Target, an XRE family transcriptional regulator from Treponema primitia: MSGSRIVESMKEALAISRDELAQDTYRIHIPEQINVKAIRQQMGLSQPAFAKRFGLSLYTLRNWEQGKRQPDPAARAYLKVIEQVPDVVSKVLAG

Starting design, a 78-residue minibinder: SEAIEKVIKVLFKDPKYRKLGVQLAFALIIAESGKEASDEDIERAYSIADEIMENPELAEKLSNMSFEEALEFLKKLQ

The site took in two parts of the target: a helix end and loop from Gln23 to Ile30, and a mostly helical stretch from Asp72 to Gly95, with Phe54 and Gly55 alongside. All structures and binding changes described here were computed, and none was measured. The starting design, which could not be placed reliably on the target, served as the first baseline.

Design 1 made the change Lys19Tyr in binder helix 2, where the lysine had no assignable partners. The variant and the baseline were predicted to bind about equally well. The tyrosine lay against target Arg27, but that contact brought no clear advantage, and the baseline stood.

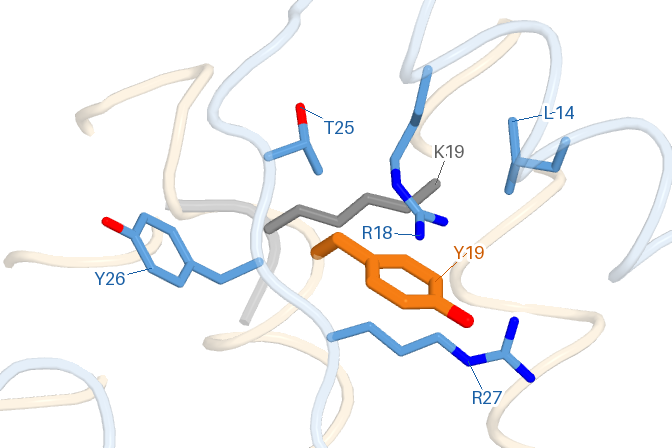
Lys19Tyr, with the old binder laid onto the new pose, the old side chain in gray, the new one in orange, and target residues including Thr25, Tyr26 and Arg27 in blue. Each close-up shows one of several predicted models, with close polar atoms joined by dashes; some don't hold up in repeat predictions, and the text doesn't count them.

Design 2 tried Gln23Ala, also in helix 2 and also without known contacts. With this change, the modelled complex seemed more loosely bound. The variant had no dependable placement either, so contacts could not explain the loss. The glutamine was kept.

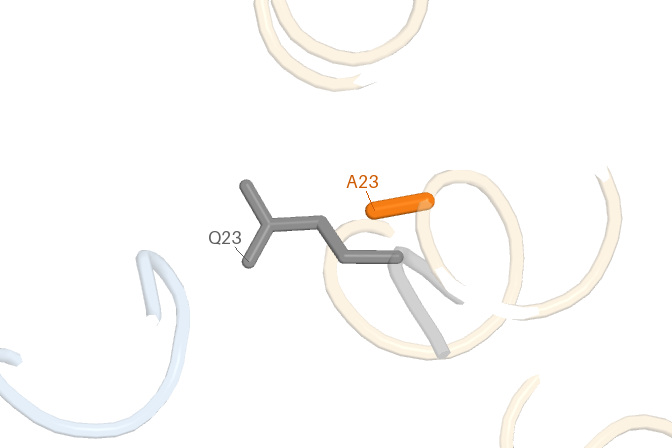
Gln23Ala, with the old binder laid onto the new pose and no target residue close enough to draw.

Design 3 introduced Ala31Ser, at another position whose partners were unknown. This helix 2 change was predicted to strengthen binding greatly. The serine sat against target Asp72 and Ala74 and hydrogen-bonded to the Ala74 backbone. Its small hydroxyl probably supplied a directional anchor that alanine could not. This design became the baseline.

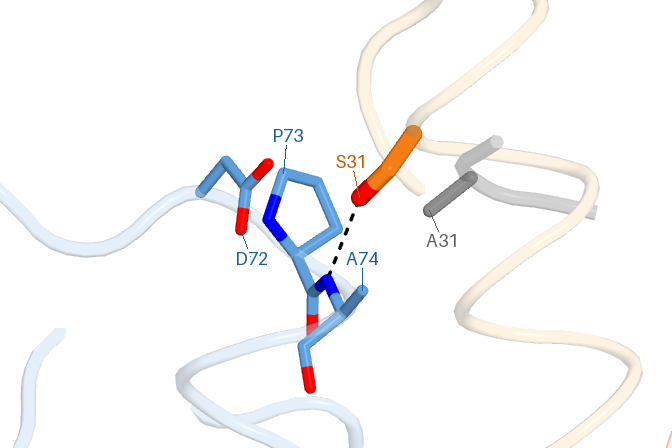
Ala31Ser beside target Asp72, Pro73 and Ala74, with the old binder laid onto the new pose.

Design 4 placed Asp50Phe in helix 3, where the aspartate had no persistent contact with the target. The baseline was expected to remain by far the better binder. The variant lost its defined placement, suggesting that a polar residue can matter without touching the target, though the contacts did not show how.

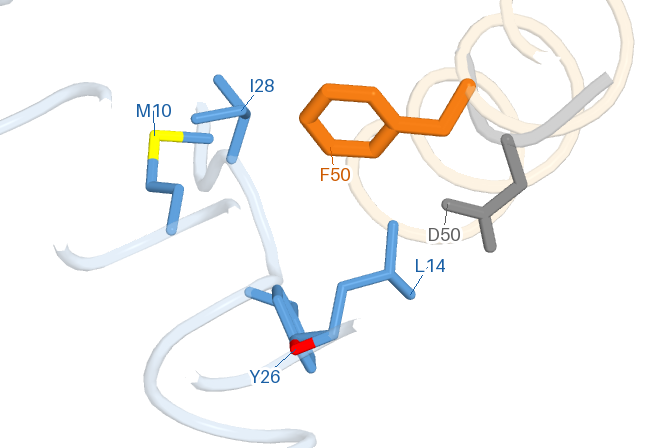
Asp50Phe laid onto the earlier pose, with target Met10, Leu14, Tyr26 and Ile28.

Design 5 combined Lys6Trp + Asp50Ile. The helix 1 lysine had rested on target Leu93, while the aspartate had no regular partner. Against the baseline, the variant was predicted to bind far more weakly, and it could not be docked with confidence. A hydrophobic residue at binder position 50 may again have been unfavorable, but the bulky tryptophan could equally have contributed.

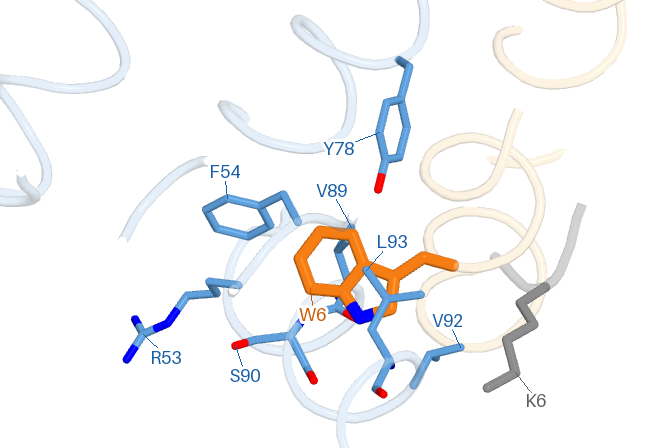
Lys6Trp laid onto the earlier pose, with target residues including Phe54, Tyr78, Val92 and Leu93.

Design 6 carried Leu11Phe + Glu54Asn. The leucine in helix 1 had only grazed target Val81 and Val88, and the glutamate in helix 3 had no lasting contact. With both changes, the modelled complex seemed much more tightly bound. The phenylalanine packed against both valines, the pose shifted, and binder Lys6 gained a hydrogen bond to the backbone of target Leu93. The asparagine stayed off the interface. Better filling of a hydrophobic patch was a plausible reason, although neither change was tested alone. Both were carried forward.

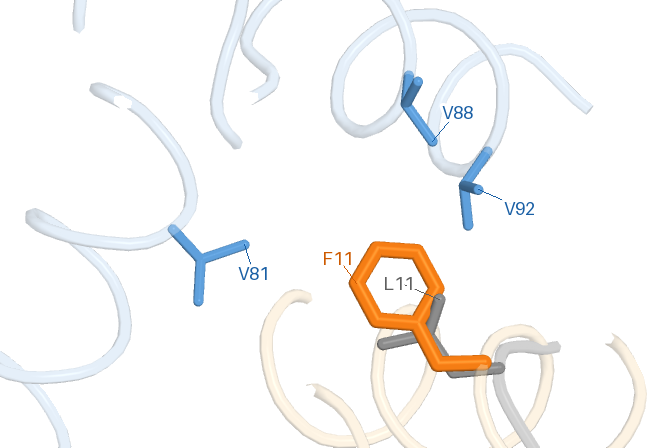
Leu11Phe with target Val81, Val88 and Val92.

Design 7 paired Ala27Leu + Glu43Tyr. The alanine had lightly touched target Ile30, Pro73, Ala74 and Ala77, and the glutamate had no steady partner in this baseline. These changes in helices 2 and 3 were predicted to weaken binding sharply. The leucine pressed on target Ile30, Pro73 and Ala74, while the tyrosine found no stable contact. The binder shifted, parting its Ile30 from target Pro73 and its Ile42 from target Ile30. The branched leucine may have wedged the surfaces apart, but its effect could not be separated from the tyrosine's.

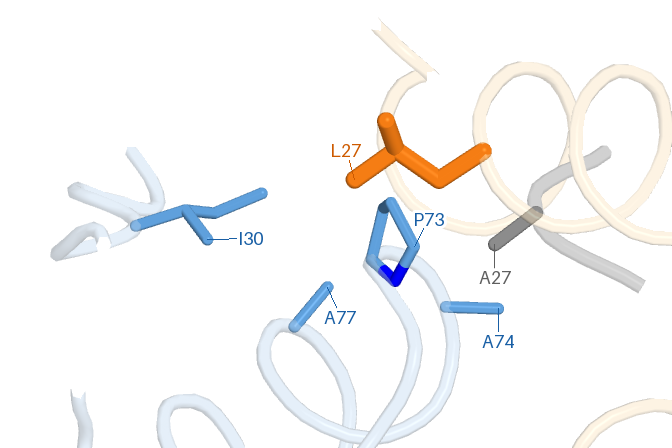
Ala27Leu with target Ile30, Pro73, Ala74 and Ala77.

Design 8 made Lys35Phe in the loop after helix 2, where the lysine had brushed target Pro73. The baseline was expected to stay the better binder. The phenylalanine made no consistent contact and the pose moved. This position probably suited a flexible polar side chain better than a ring with nowhere to bury itself.

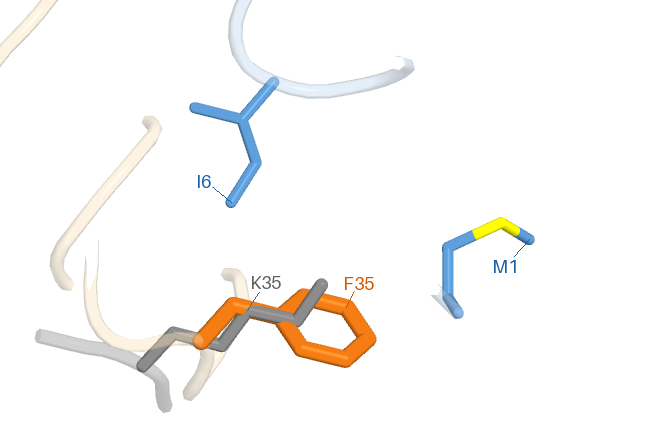
Lys35Phe with target Met1 and Ile6, the old binder laid onto the new pose.

Design 9 tested Lys16Arg in the loop before helix 2, where the lysine had lain against target Tyr26. The variant and the baseline were predicted to bind about the same. The arginine met that ring only lightly, so close packing there seemed to matter little, at least with the charge preserved. The lysine stayed.

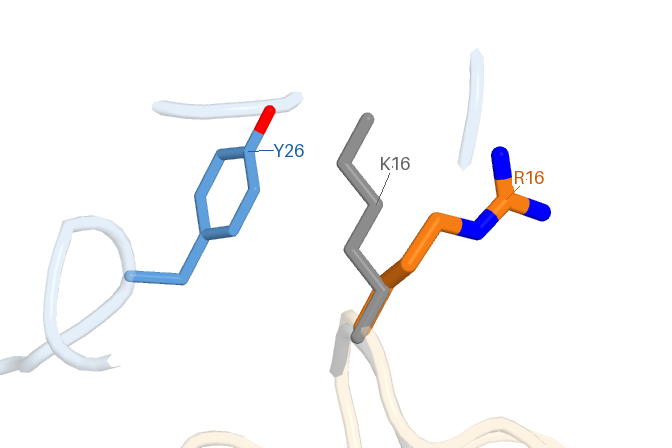
Lys16Arg with target Tyr26.

Design 10 introduced Ala37Pro at a loop position that had skimmed target Ile30 and Pro73. With this change, the modelled complex seemed about as tightly bound. The new proline settled on target Pro73 and binder Lys16 reached target Ala22, but packing was lost between binder Phe11 and target Val81, and between binder Tyr17 and target Tyr26. Gains and losses apparently cancelled, and the change was not kept.

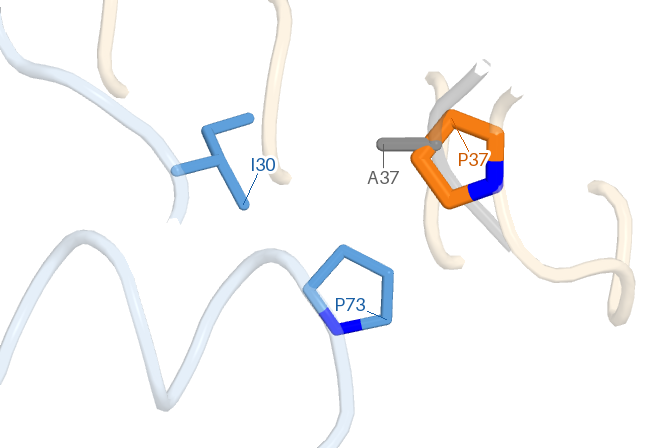
Ala37Pro with target Ile30 and Pro73.

Design 11 combined Ala27Met + Lys35Arg. The alanine had made glancing contact with target Ile30, Pro73, Ala74 and Ala77, and the lysine with Pro73. This pair of helix and loop changes was predicted to strengthen binding. The methionine packed against target Ile30, Pro73 and Ala77, while the arginine still only grazed Pro73. Binder Glu36 gained packing on that proline, and binder Leu24 lost it on target Val81. An unbranched, flexible methionine may have filled the space more comfortably than leucine, though the arginine's share was unknown. Both changes entered the baseline.

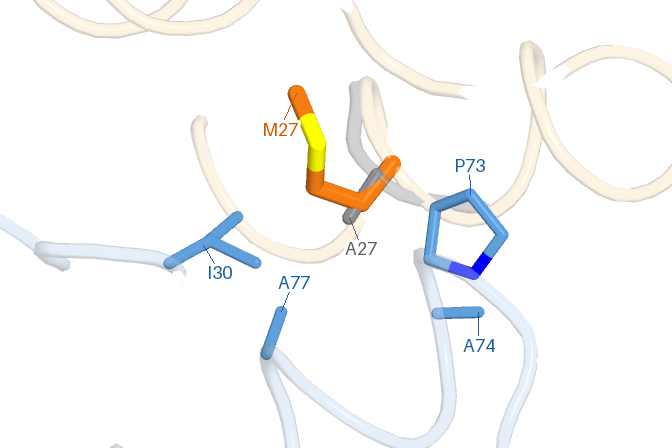
Ala27Met with target Ile30, Pro73, Ala74 and Ala77.

Design 12 repeated Lys19Tyr on this baseline, where the lysine leaned on target Gln23 and hydrogen-bonded to its backbone. The prediction was that the baseline would be roughly matched. The tyrosine packed against target Thr25 and Arg27 and hydrogen-bonded to the latter. Binder Lys16 and Tyr46 gained hydrogen bonds to the target loop's backbone, but binder Gln23 lost its bond to target Tyr26, and binder Glu43 lost a salt bridge to target Arg27. This looked like an even trade, and the baseline stood.

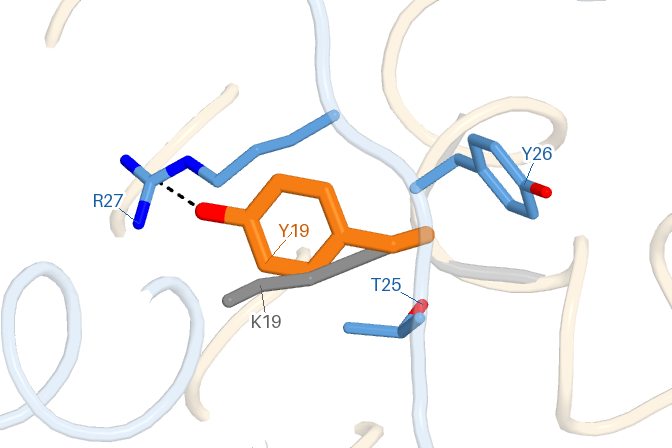
Lys19Tyr with target Thr25, Tyr26 and Arg27, the old binder laid onto the new pose.

Design 13 tried Ala37Trp, where the loop alanine now sat against target Pro73. Compared with the baseline, the variant was predicted to bind much more weakly. The tryptophan reached target Pro73 and Arg76, but binder Met27 and Glu36 lost their packing on that proline, as did binder Ser31 on target Asp72. The large ring probably crowded out its neighbors.

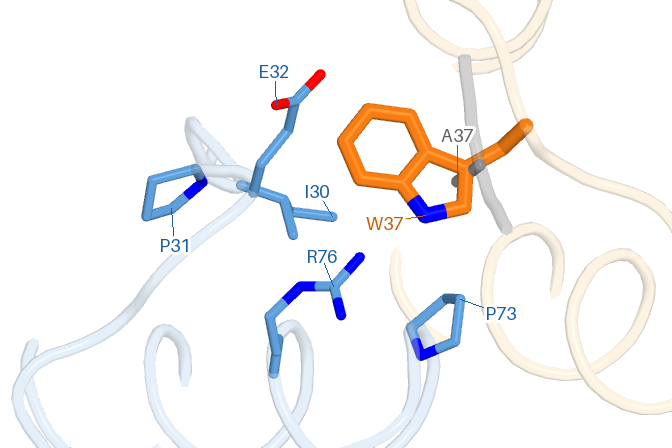
Ala37Trp with target residues including Ile30, Pro73 and Arg76.

Design 14 changed the same loop with Arg35Ala + Glu36Ile. The arginine had just reached target Pro73, while the glutamate had packed against it and formed a salt bridge with target Arg76. With these changes, the modelled complex seemed far more loosely bound. The alanine kept the faint contact, but the isoleucine had no steady partner. Farther away, binder Gln23 and Glu43 lost their polar links to target Tyr26 and Arg27. Removing the loop's salt bridge was a likely contributor, although it was not tested alone.

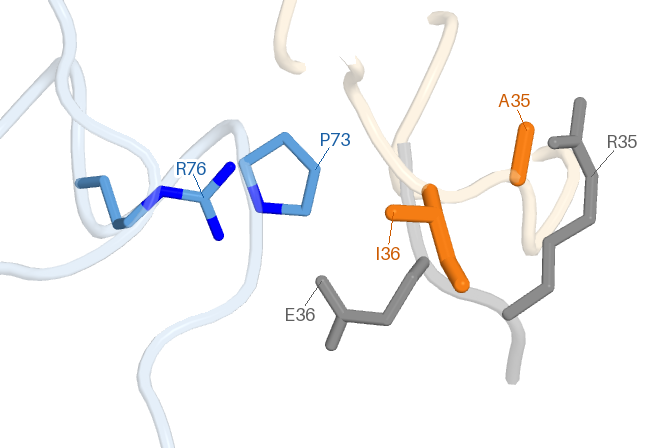
Arg35Ala + Glu36Ile with target Pro73 and Arg76.

Design 15 made Ile42Val, shortening a residue that had rested on target Ile30. This helix 3 change was predicted to leave binding much as it was. Valine kept the same contact, so the extra carbon appeared dispensable. The baseline retained isoleucine.

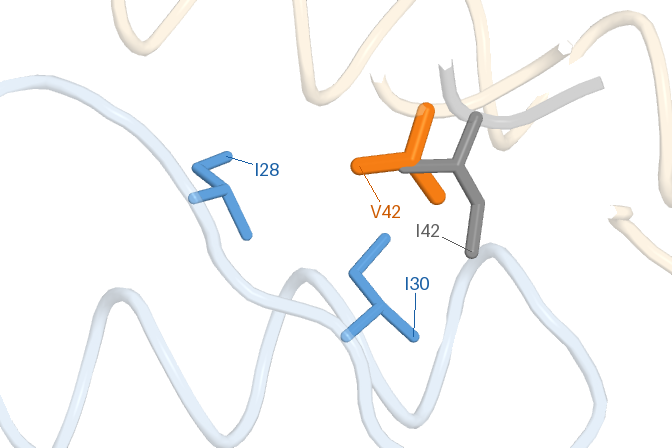
Ile42Val with target Ile28 and Ile30.

Design 16 paired Lys19Tyr + Met53Val. Both the lysine and the helix 3 methionine had touched target Gln23, the lysine also bonding to its backbone. The variant was expected to roughly equal the baseline as a binder. The tyrosine again engaged target Thr25 and Arg27, and the valine made no lasting contact. Binder Lys16 and Leu20 gained contacts with the target loop, seemingly offsetting polar links lost by binder Gln23 and Glu43. Neither change was kept.

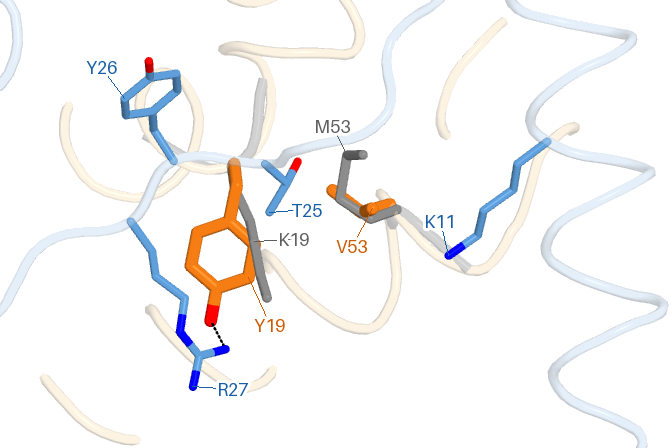
Lys19Tyr + Met53Val with target Lys11, Thr25, Tyr26 and Arg27, the old binder laid onto the new pose.

Design 17 tested Met53Val alone, replacing the methionine that lay against target Gln23. Variant and baseline were predicted to bind about equally. The valine again had no regular partner, while binder Gln23 gained packing on target Arg27. The methionine's contact was probably minor or easily compensated, and the baseline stood.

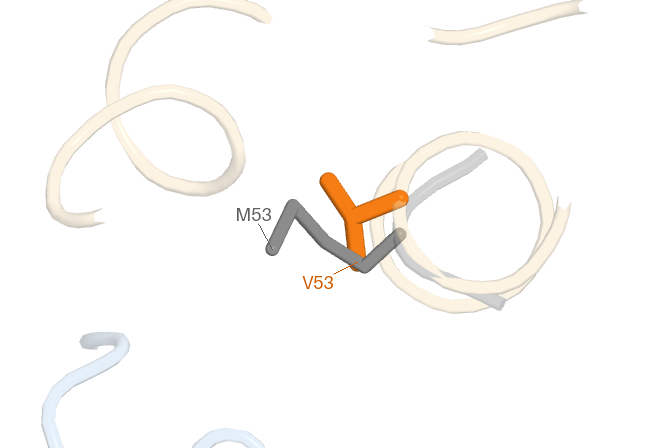
Met53Val, with the old binder laid onto the new pose and no target residue close enough to draw.

The best overall was design 11, carrying Leu11Phe + Ala27Met + Ser31 from Ala31Ser, along with Lys35Arg + Glu54Asn. It had a confidently modelled interface and was predicted to bind far better than the start.

Final sequence: SEAIEKVIKVFFKDPKYRKLGVQLAFMLIISESGREASDEDIERAYSIADEIMNNPELAEKLSNMSFEEALEFLKKLQ

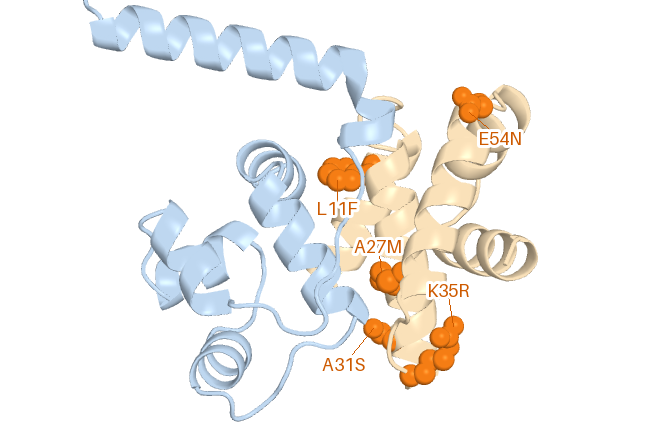
The whole final complex, with the target in pale blue, the binder in pale orange, and side chains that differ from the start as orange spheres.

Taken together, the predictions favored hydrophobic cover of the target's helices, held in register by polar anchors. Binder Phe11 lay on target Val81 and Val88, binder Val7 and Val10 on target Leu93 and Val92, and binder Leu24 on target Ala77 and Tyr78. Binder Met27 spanned target Ile30, Pro73 and Ala77. An aromatic ring at position 11 and a flexible nonpolar chain at 27 were each favored as part of a pair. The clearest single gain was a small hydrogen-bond donor at 31, facing the backbone of target Ala74.

The favored design also kept binder Gln23 bonded to the backbone of target Tyr26 and Ile28, and acidic side chains at binder positions 36 and 43 opposite target Arg76 and Arg27. Binder positions 16, 19, 42 and 53 tolerated the replacements tried, and 37 accepted either alanine or proline. The predictions argued against large rings at 35 or 37 and hydrophobic residues at 50 and, on the weaker evidence of paired changes, against tryptophan at 6, leucine at 27, and giving up the glutamates at 36 and 43.